Minibinder variants against the UPF0122 protein H7X86_04850

A tryptophan on a helix near the target's C-terminus was the most distinctive residue of the binding site, with binder side chains gathered around its broad indole ring. The target was the UPF0122 protein H7X86_04850 from Bacillales, and the binder was a three-helix minibinder of 78 residues. All structures and outcomes reported here were computed from a structural model and, though plausible, were not checked by measurement.

Target sequence: MSGDNVLDKTTRVNLLYDFYSPLLTEKQRTFLSCYFLDDLSLGEIAAEFTISRQAIYEHIKRAESTLEAYEEKLGLLVRHEQRTLYMKELKAAVEALDSPINSDVTAIKQQAMNWIERMERIED

Starting design: GPEEMFRKLRDFVAKVEEAVETGDVSITREARDEFLDLLASVLELAKAGVSSETIFEMFALLEEGLEALAELAEIRRQ

Computed backbone of the complex, before any changes:
């Protein structure tokens, strides 16, 4: 149950990259994008940049740690995840709305759902 | 109660409409979050049995605030 909202590591790194890539060095951006975004192997990256696979691995691990350090300080990803979950829960609450006395429930539900979906399009 | 909710809704609408008039896009994300919180609160009143007439009056204010917020978000994208 607790794992329902857990991102796999590749997805997490990609999201952290989206938030924090402006704060990375050019080298860090390049190696992370090659490995996590472009799915290049360590060997392929090593050949491209003419350094050892071990050096590439260490650069990538350090860059991942840098992303996690920014997230520890700034919390942009966790804030995004909390908002996403809140919107999902609000949609579920709208869909569960039921009033045997209130004949307008369908209209209320349709309008509320439309509004939540419009708010999802407002970027953080 | 419903009277307090109407006050909160009117205050929200006034705040967002003023931001649109002045071009103050800095409040856009906070206003989105406030809109969602207000909507959630109105839905709780609906679950608690507040009349549909009252709920639709609250929805009218939510709609006014939403349209202003959508305009503010569009200004921000430009």
């Amino acid at each position: 149950m607790s794992g329902d909202n857990v991102l796999d590591k590749t997805t997490r790194v990609n999201l952290l990259y989206d938030f924090y890539s402006p704060l990375l060095t050019e080298k860090q951006r390049t190696f992370l994008s090659c490995y996590f975004l472009d799915d290049l192997s360590l060997g392929e990256i090593a050949a491209e940049f003419t350094i050892s696979r071990q050096a590439i691995y260490e650069h990538i691990k350090r860059a991942e740690s840098t992303l996690e350090a920014y997230e520890e300080k700034l919390g942009l990803l966790v804030r995004h995840e909390q908002r996403t979950l809140y919107m999902k829960e609000l949609k579920a609450a709208v869909e569960a709305l039921d009033s045997p006395i209130n004949s307008d429930v369908t209209a209320i539900k349709q309008q509320a759902m439309n509004w939540i979906e419009r708010m999802e399009r407002i970027e953080d | 109660g419903p009277e307090e909710m109407f006050r909160k809704l009117r205050d929200f609408v006034a705040k967002v409409e003023e931001a649109v008039e002045t071009g103050d896009v800095s409040i856009t994300r906070e206003a989105r979050d406030e809109f969602l919180d207000l909507l959630a609160s109105v839905l709780e009143l609906a679950k608690a049995g507040v009349s549909s007439e009252t709920i639709f009056e609250m929805f009218a204010l939510l709609e006014e605030g939403l349209e202003a917020l959508a305009e503010l978000a569009e200004i921000r994208r430009q």

In the starting design, binder helices 2 and 3 faced the target. Binder F35, L39, F59, L62, E63 and L66 surrounded the tryptophan, W115, which lay in a nonpolar strip with target I108, M119 and I122. Target R83 and R118 added positive charges beside this strip. Each design was made from the running best, initially the starting design, and compared with it. All edits refer to binder positions.

1. L43V came out level with the starting design in the prediction. On binder helix 2, the leucine had only grazed target V94, L97 and I108. The shorter valine rested against L97, and binder F59 gained a contact with target A112. Exchanging one aliphatic side chain for another appeared to matter little at this loosely packed spot, and the edit was not kept.

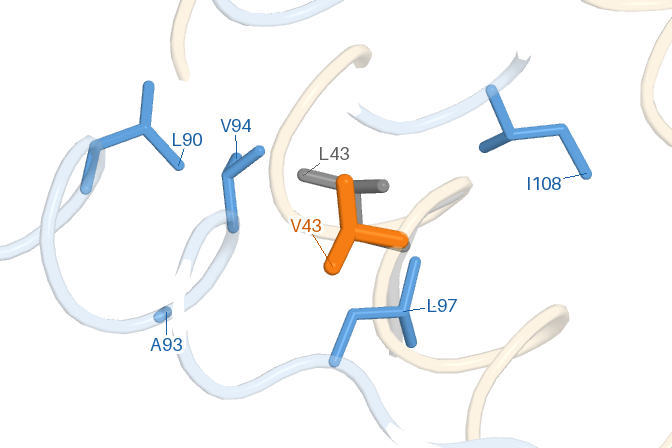
L43V is shown with target L90, A93, V94, L97 and I108, with the old side chain in gray, the new one in orange and target residues in blue. The close-ups each come from a single predicted structure, whose polar contacts are dashed; the description keeps to bonds found in a majority of the models.

2. With R29N, the design finished neither ahead nor behind. The helix 2 arginine had made only glancing contact with target E123 and D124. Asparagine settled against D124, while binder K47 lost its contact with target L97. The arginine had formed no salt bridge, which may explain why its charge was not missed. The starting design remained the running best.

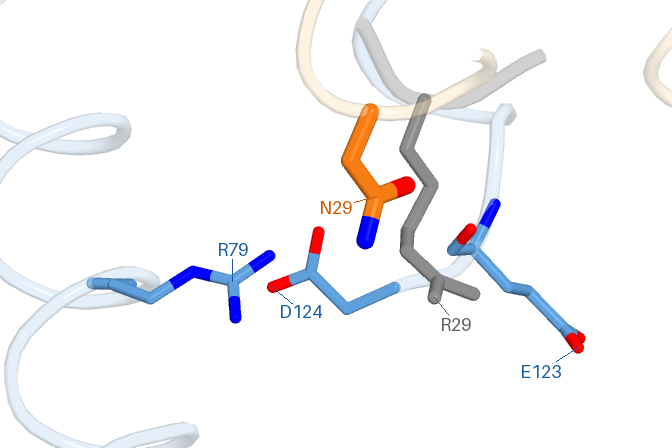
R29N is shown with target R79, E123 and D124.

3. L62F left the prediction about where it was. Phenylalanine on helix 3 lay against target W115, as leucine had. Binder E63 traded its packing on W115 for a hydrogen bond and gained a salt bridge to target R118, while packing elsewhere was both gained and lost. The position seemed to accept a larger nonpolar side chain without benefit, and leucine was retained.

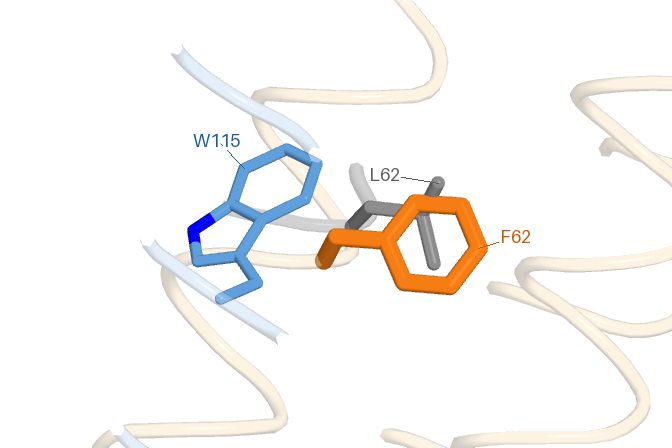
L62F is shown beside target W115.

4. F59V/R76V came out behind in the prediction. On helix 3, F59 had spanned target I108, Q111 and W115, and R76 had hydrogen-bonded to the backbone of target E123. The variant could not be placed reliably on the target, so its contacts were unknown. Valine has neither the reach of phenylalanine nor a side-chain hydrogen-bond donor, so either edit could have been responsible. Neither was kept.

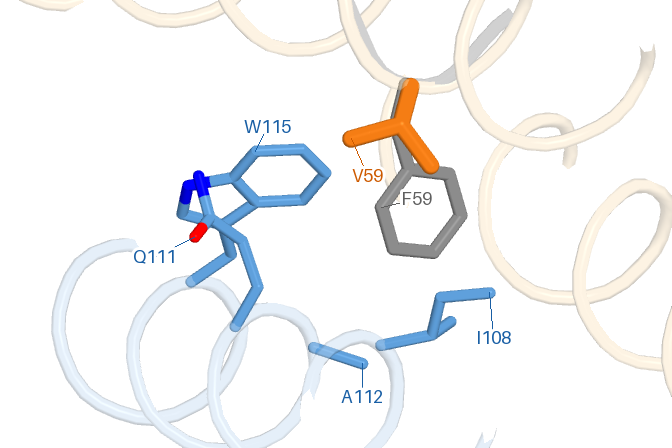
F59V is shown with target I108, Q111, A112 and W115.

5. The L66K design was on a par with the running best. Leucine on helix 3 had touched target W115, R118 and M119. Lysine kept the contacts with W115 and R118, presumably through its hydrocarbon stem, but brought a positive charge close to R118, which lost its salt bridge with binder E67. The contacts did not explain why this carried no evident cost. The edit was set aside.

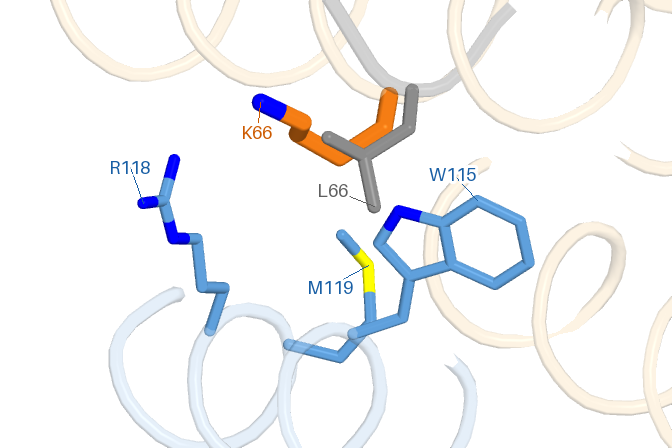
L66K is shown with target W115, R118 and M119.

6. D33W also came out even. The helix 2 aspartate had formed a salt bridge with target R83, whereas tryptophan lay against R83 and Y86. Among other shifts, the backbone of binder L36 gained a hydrogen bond to target Y86. The added packing may have offset the lost charge pair, and aspartate was retained.

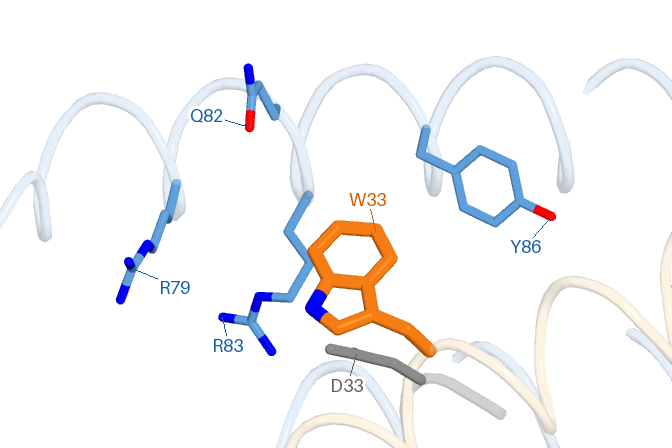
D33W is shown with target R79, Q82, R83 and Y86.

7. D33Q, at the same position, made no appreciable difference to the prediction. Glutamine gave up the salt bridge to target R83 and only brushed Y86, although the backbone hydrogen bond from binder L36 appeared again. With two dissimilar replacements tolerated, the salt bridge seemed dispensable. The running best was unchanged.

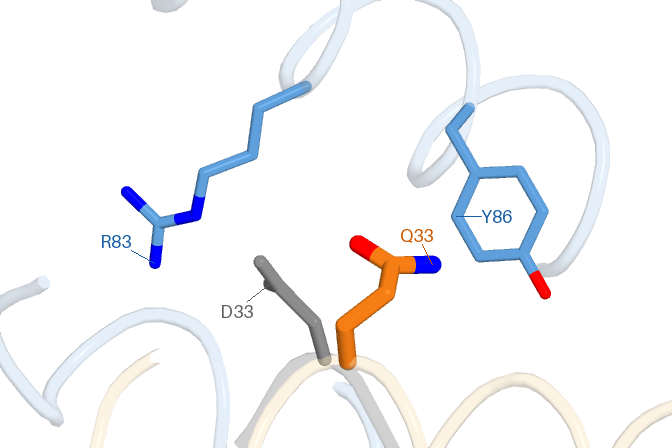
D33Q is shown with target R83 and Y86.

8. R32M came out far ahead in the prediction. The helix 2 arginine had packed against target R83, M119 and I122, hydrogen-bonded to the I122 backbone and paired with D124, but it had also held its positive charge near that of R83. Methionine gave up the polar bonds, kept the packing and added target E123. Binder R29, L36 and F56 gained contacts with target L76, R83 and A107, respectively, while binder L39 lost target A112. A flexible, uncharged side chain probably suited this partly nonpolar pocket because it filled the space without repelling R83. This design became the running best.

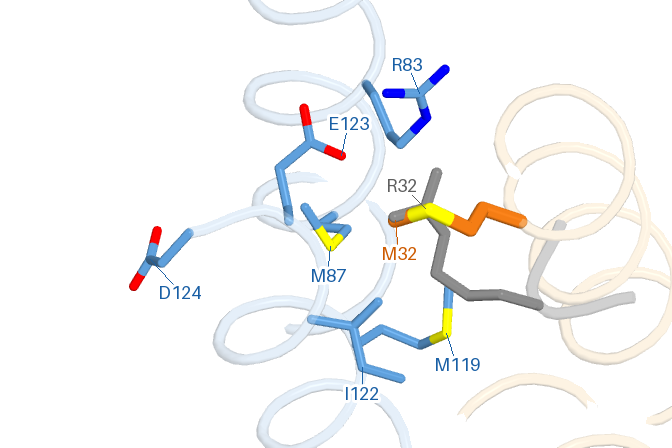
R32M is shown with target R83, M87, M119, I122, E123 and D124.

9. R29Y was level with the new running best. Arginine at this helix 2 position now rested on target L76, and tyrosine reached both L76 and F19. Binder A70 gained target I122, but binder L36 and L66 lost target M119, and binder L39 lost target W115. Gains at the rim may have been cancelled by losses in the centre, and the edit was not carried forward.

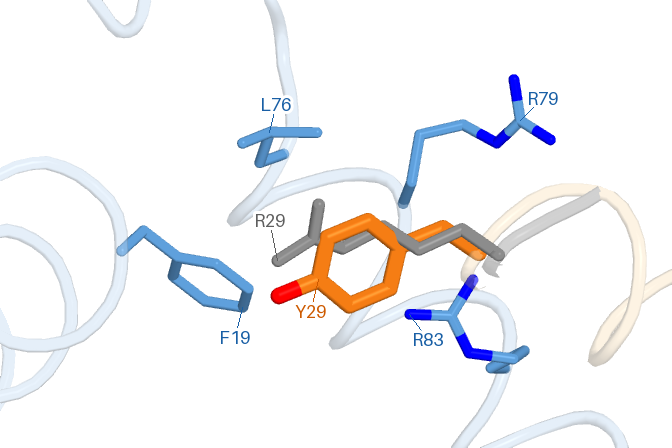
R29Y is shown with target F19, L76, R79 and R83.

10. For S52D, the predicted result was again a tie. Serine on helix 3 had scarcely reached target N102. Aspartate hydrogen-bonded to target N102 and S103 and to the backbone of S103 and D104, while binder L39 lost its contact with target W115. Hydrogen bonds at an interface edge compete with water, which could explain why they brought no advantage. Serine stayed.

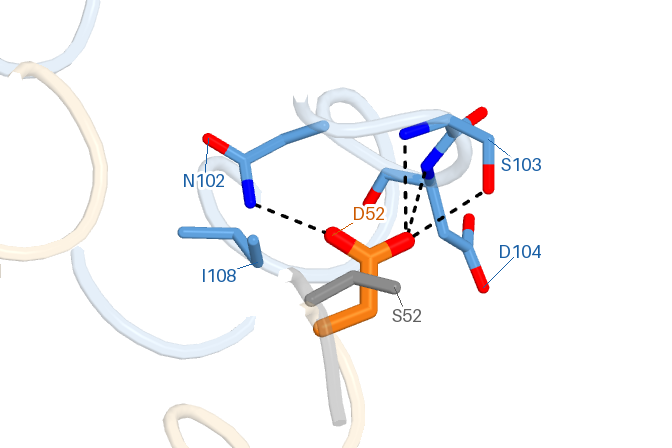
S52D is shown with target N102, S103, D104 and I108.

11. E30D put the design ahead in the prediction. Glutamate on helix 2 had made no lasting contact with the target, whereas aspartate formed a salt bridge with target R79. Because the charge was unchanged, the gain probably came from geometry, with the shorter, less flexible side chain holding its carboxylate where the arginine could meet it. E30D joined R32M in the running best.

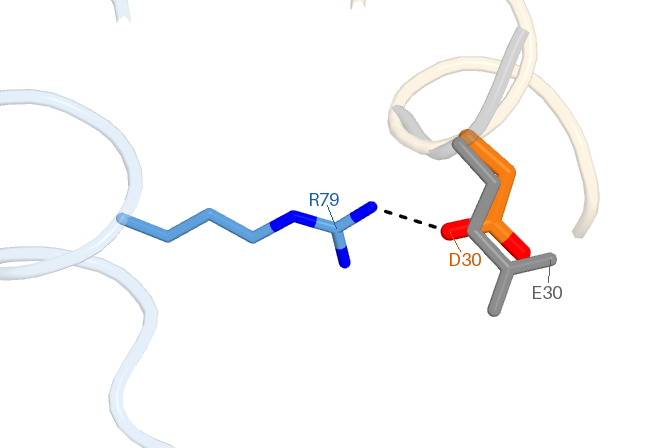
E30D is shown beside target R79.

12. F59I fell behind the running best in the prediction. Isoleucine on helix 3 kept phenylalanine's contacts with target I108 and W115 but lost Q111. New contacts elsewhere, including binder L43 with target V94 and binder S52 with target D104, did not compensate. A shorter side chain branched near the backbone probably fitted this surface less well, which was consistent with the result for F59V/R76V. Phenylalanine was retained.

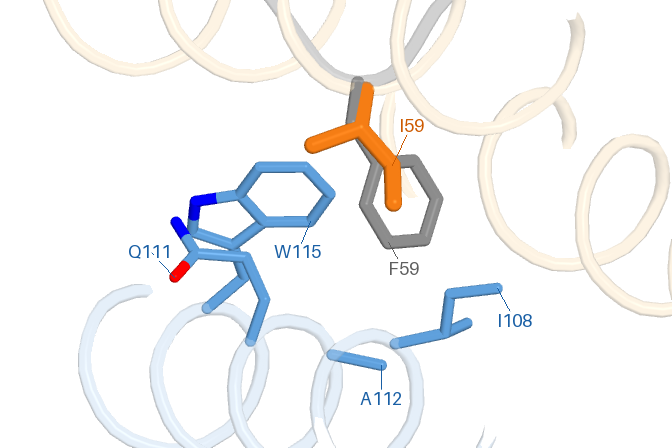
F59I is shown with target I108, Q111, A112 and W115.

13. The paired edits A46Y/A70E came out ahead in the prediction. On helix 2, A46 had lacked any stable target contact, and tyrosine reached across to the nonpolar target residues V105 and I108. On helix 3, A70 had only skimmed target R118 and I122, and glutamate formed a salt bridge with the first and packed against the second. Binder E63 also paired with target R118, while binder E67 ceased to do so. Both edits plausibly filled unused space with suitable chemistry, but their contributions could not be separated. Both entered the running best.

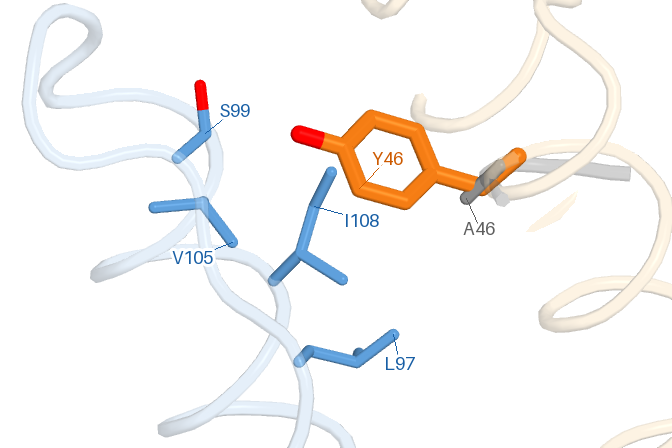
A46Y is shown with target L97, S99, V105 and I108.

14. With D30S/L62N, the design came out far behind in the prediction. D30 on helix 2 had paired with target R79, and L62 on helix 3 had lain against target W115. The model gave no dependable arrangement for the new complex. Serine removed a favorable charge, and asparagine put a polar amide where leucine and phenylalanine had both been accepted. Either or both could have caused the drop, and the pair was discarded.

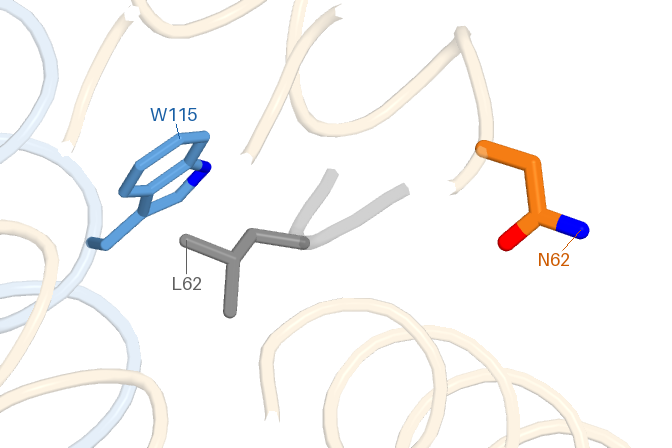
L62N is shown beside target W115, with the variant laid onto the earlier design's pose.

15. M5E moved the design neither ahead nor behind. The position lay on helix 1, and neither methionine nor glutamate made a persistent contact with the target, which fitted the neutral result. The edit was not kept.

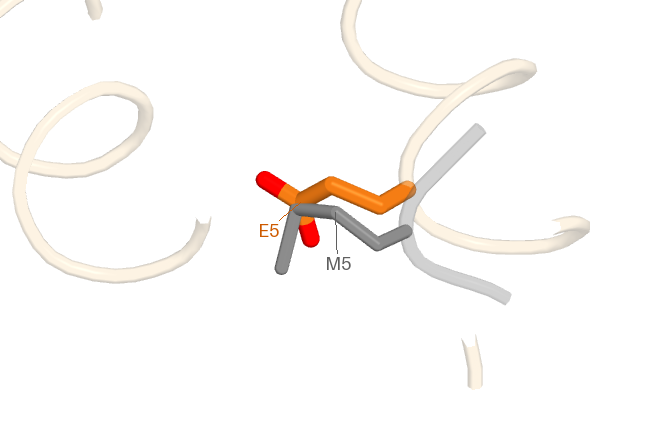
M5E is shown with no target residue close enough to be drawn.

16. K47M came out even with the running best. Lysine and methionine at this helix 2 position both leaned on target L97. The contact probably depended on the long nonpolar stretch that the two side chains share, with little role for the charge. Lysine remained.

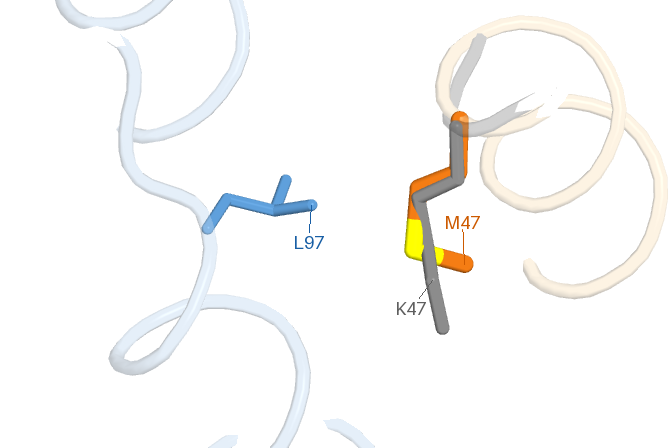
K47M is shown beside target L97.

17. The prediction for F59M matched that for the running best. Methionine on helix 3 preserved the contacts with target I108, Q111 and W115. Set beside the isoleucine result, this suggested that reach and shape mattered more here than an aromatic ring. The running best kept phenylalanine.

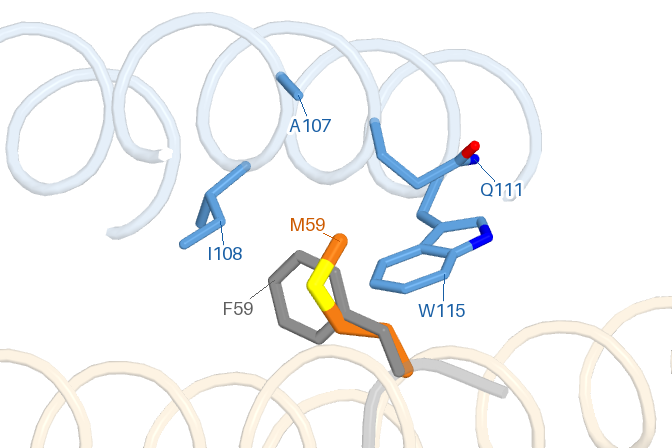
F59M is shown with target A107, I108, Q111 and W115.

18. R29N, now made on the current running best, came out level in the prediction. Arginine on helix 2 had touched target L76, whereas asparagine lay against target R79 and hydrogen-bonded to R83 through both its side chain and its backbone. Contact with target L90 passed from binder L36 to L39. One set of rim contacts seemed to serve as well as another, and the edit was not adopted.

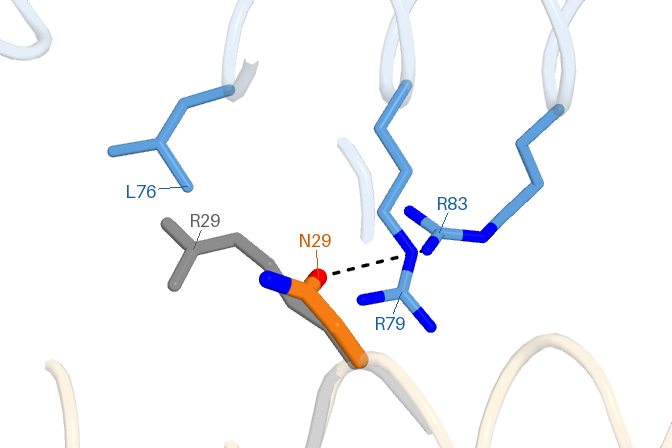
R29N is shown with target L76, R79 and R83.

The best design overall was design 13, which carried E30D/R32M/A46Y/A70E. It came out far ahead of the starting design in the prediction, and its interface was modelled with confidence.

Final design: GPEEMFRKLRDFVAKVEEAVETGDVSITRDAMDEFLDLLASVLELYKAGVSSETIFEMFALLEEGLEALEELAEIRRQ

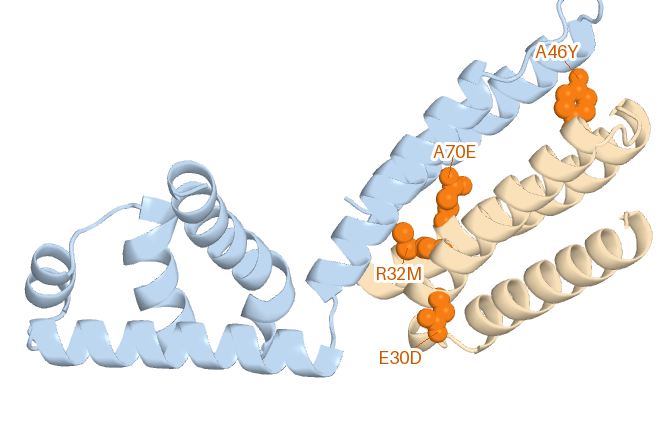
The whole final complex is shown with the target in pale blue, the binder in pale orange and the side chains that differ from the start as orange spheres.

Taken together, the predictions favored a binder that covered the target's nonpolar strip with nonpolar side chains. Binder F35, L39, F59, L62 and L66 enclosed target W115, binder I55 and F56 covered target I108, and binder L36 lay on target M87, L90 and M119. Binder position 59 called for a side chain able to reach target Q111, either phenylalanine or methionine, and position 62 accepted leucine or phenylalanine. The largest predicted gain came from uncharged methionine at binder position 32, next to target R83. Around this core, the predictions favored aspartate at binder position 30 facing target R79 and, tested only as a pair, tyrosine at 46 on target V105 and I108 with glutamate at 70 facing target R118.

The choices to avoid in the binder were arginine at position 32, a short, branched side chain at 59, and the combined loss of the acid at 30 and the nonpolar residue at 62. The substitutions tried at binder positions 5, 29, 33, 43, 47, 52 and 66 made little predicted difference, even when they added contacts.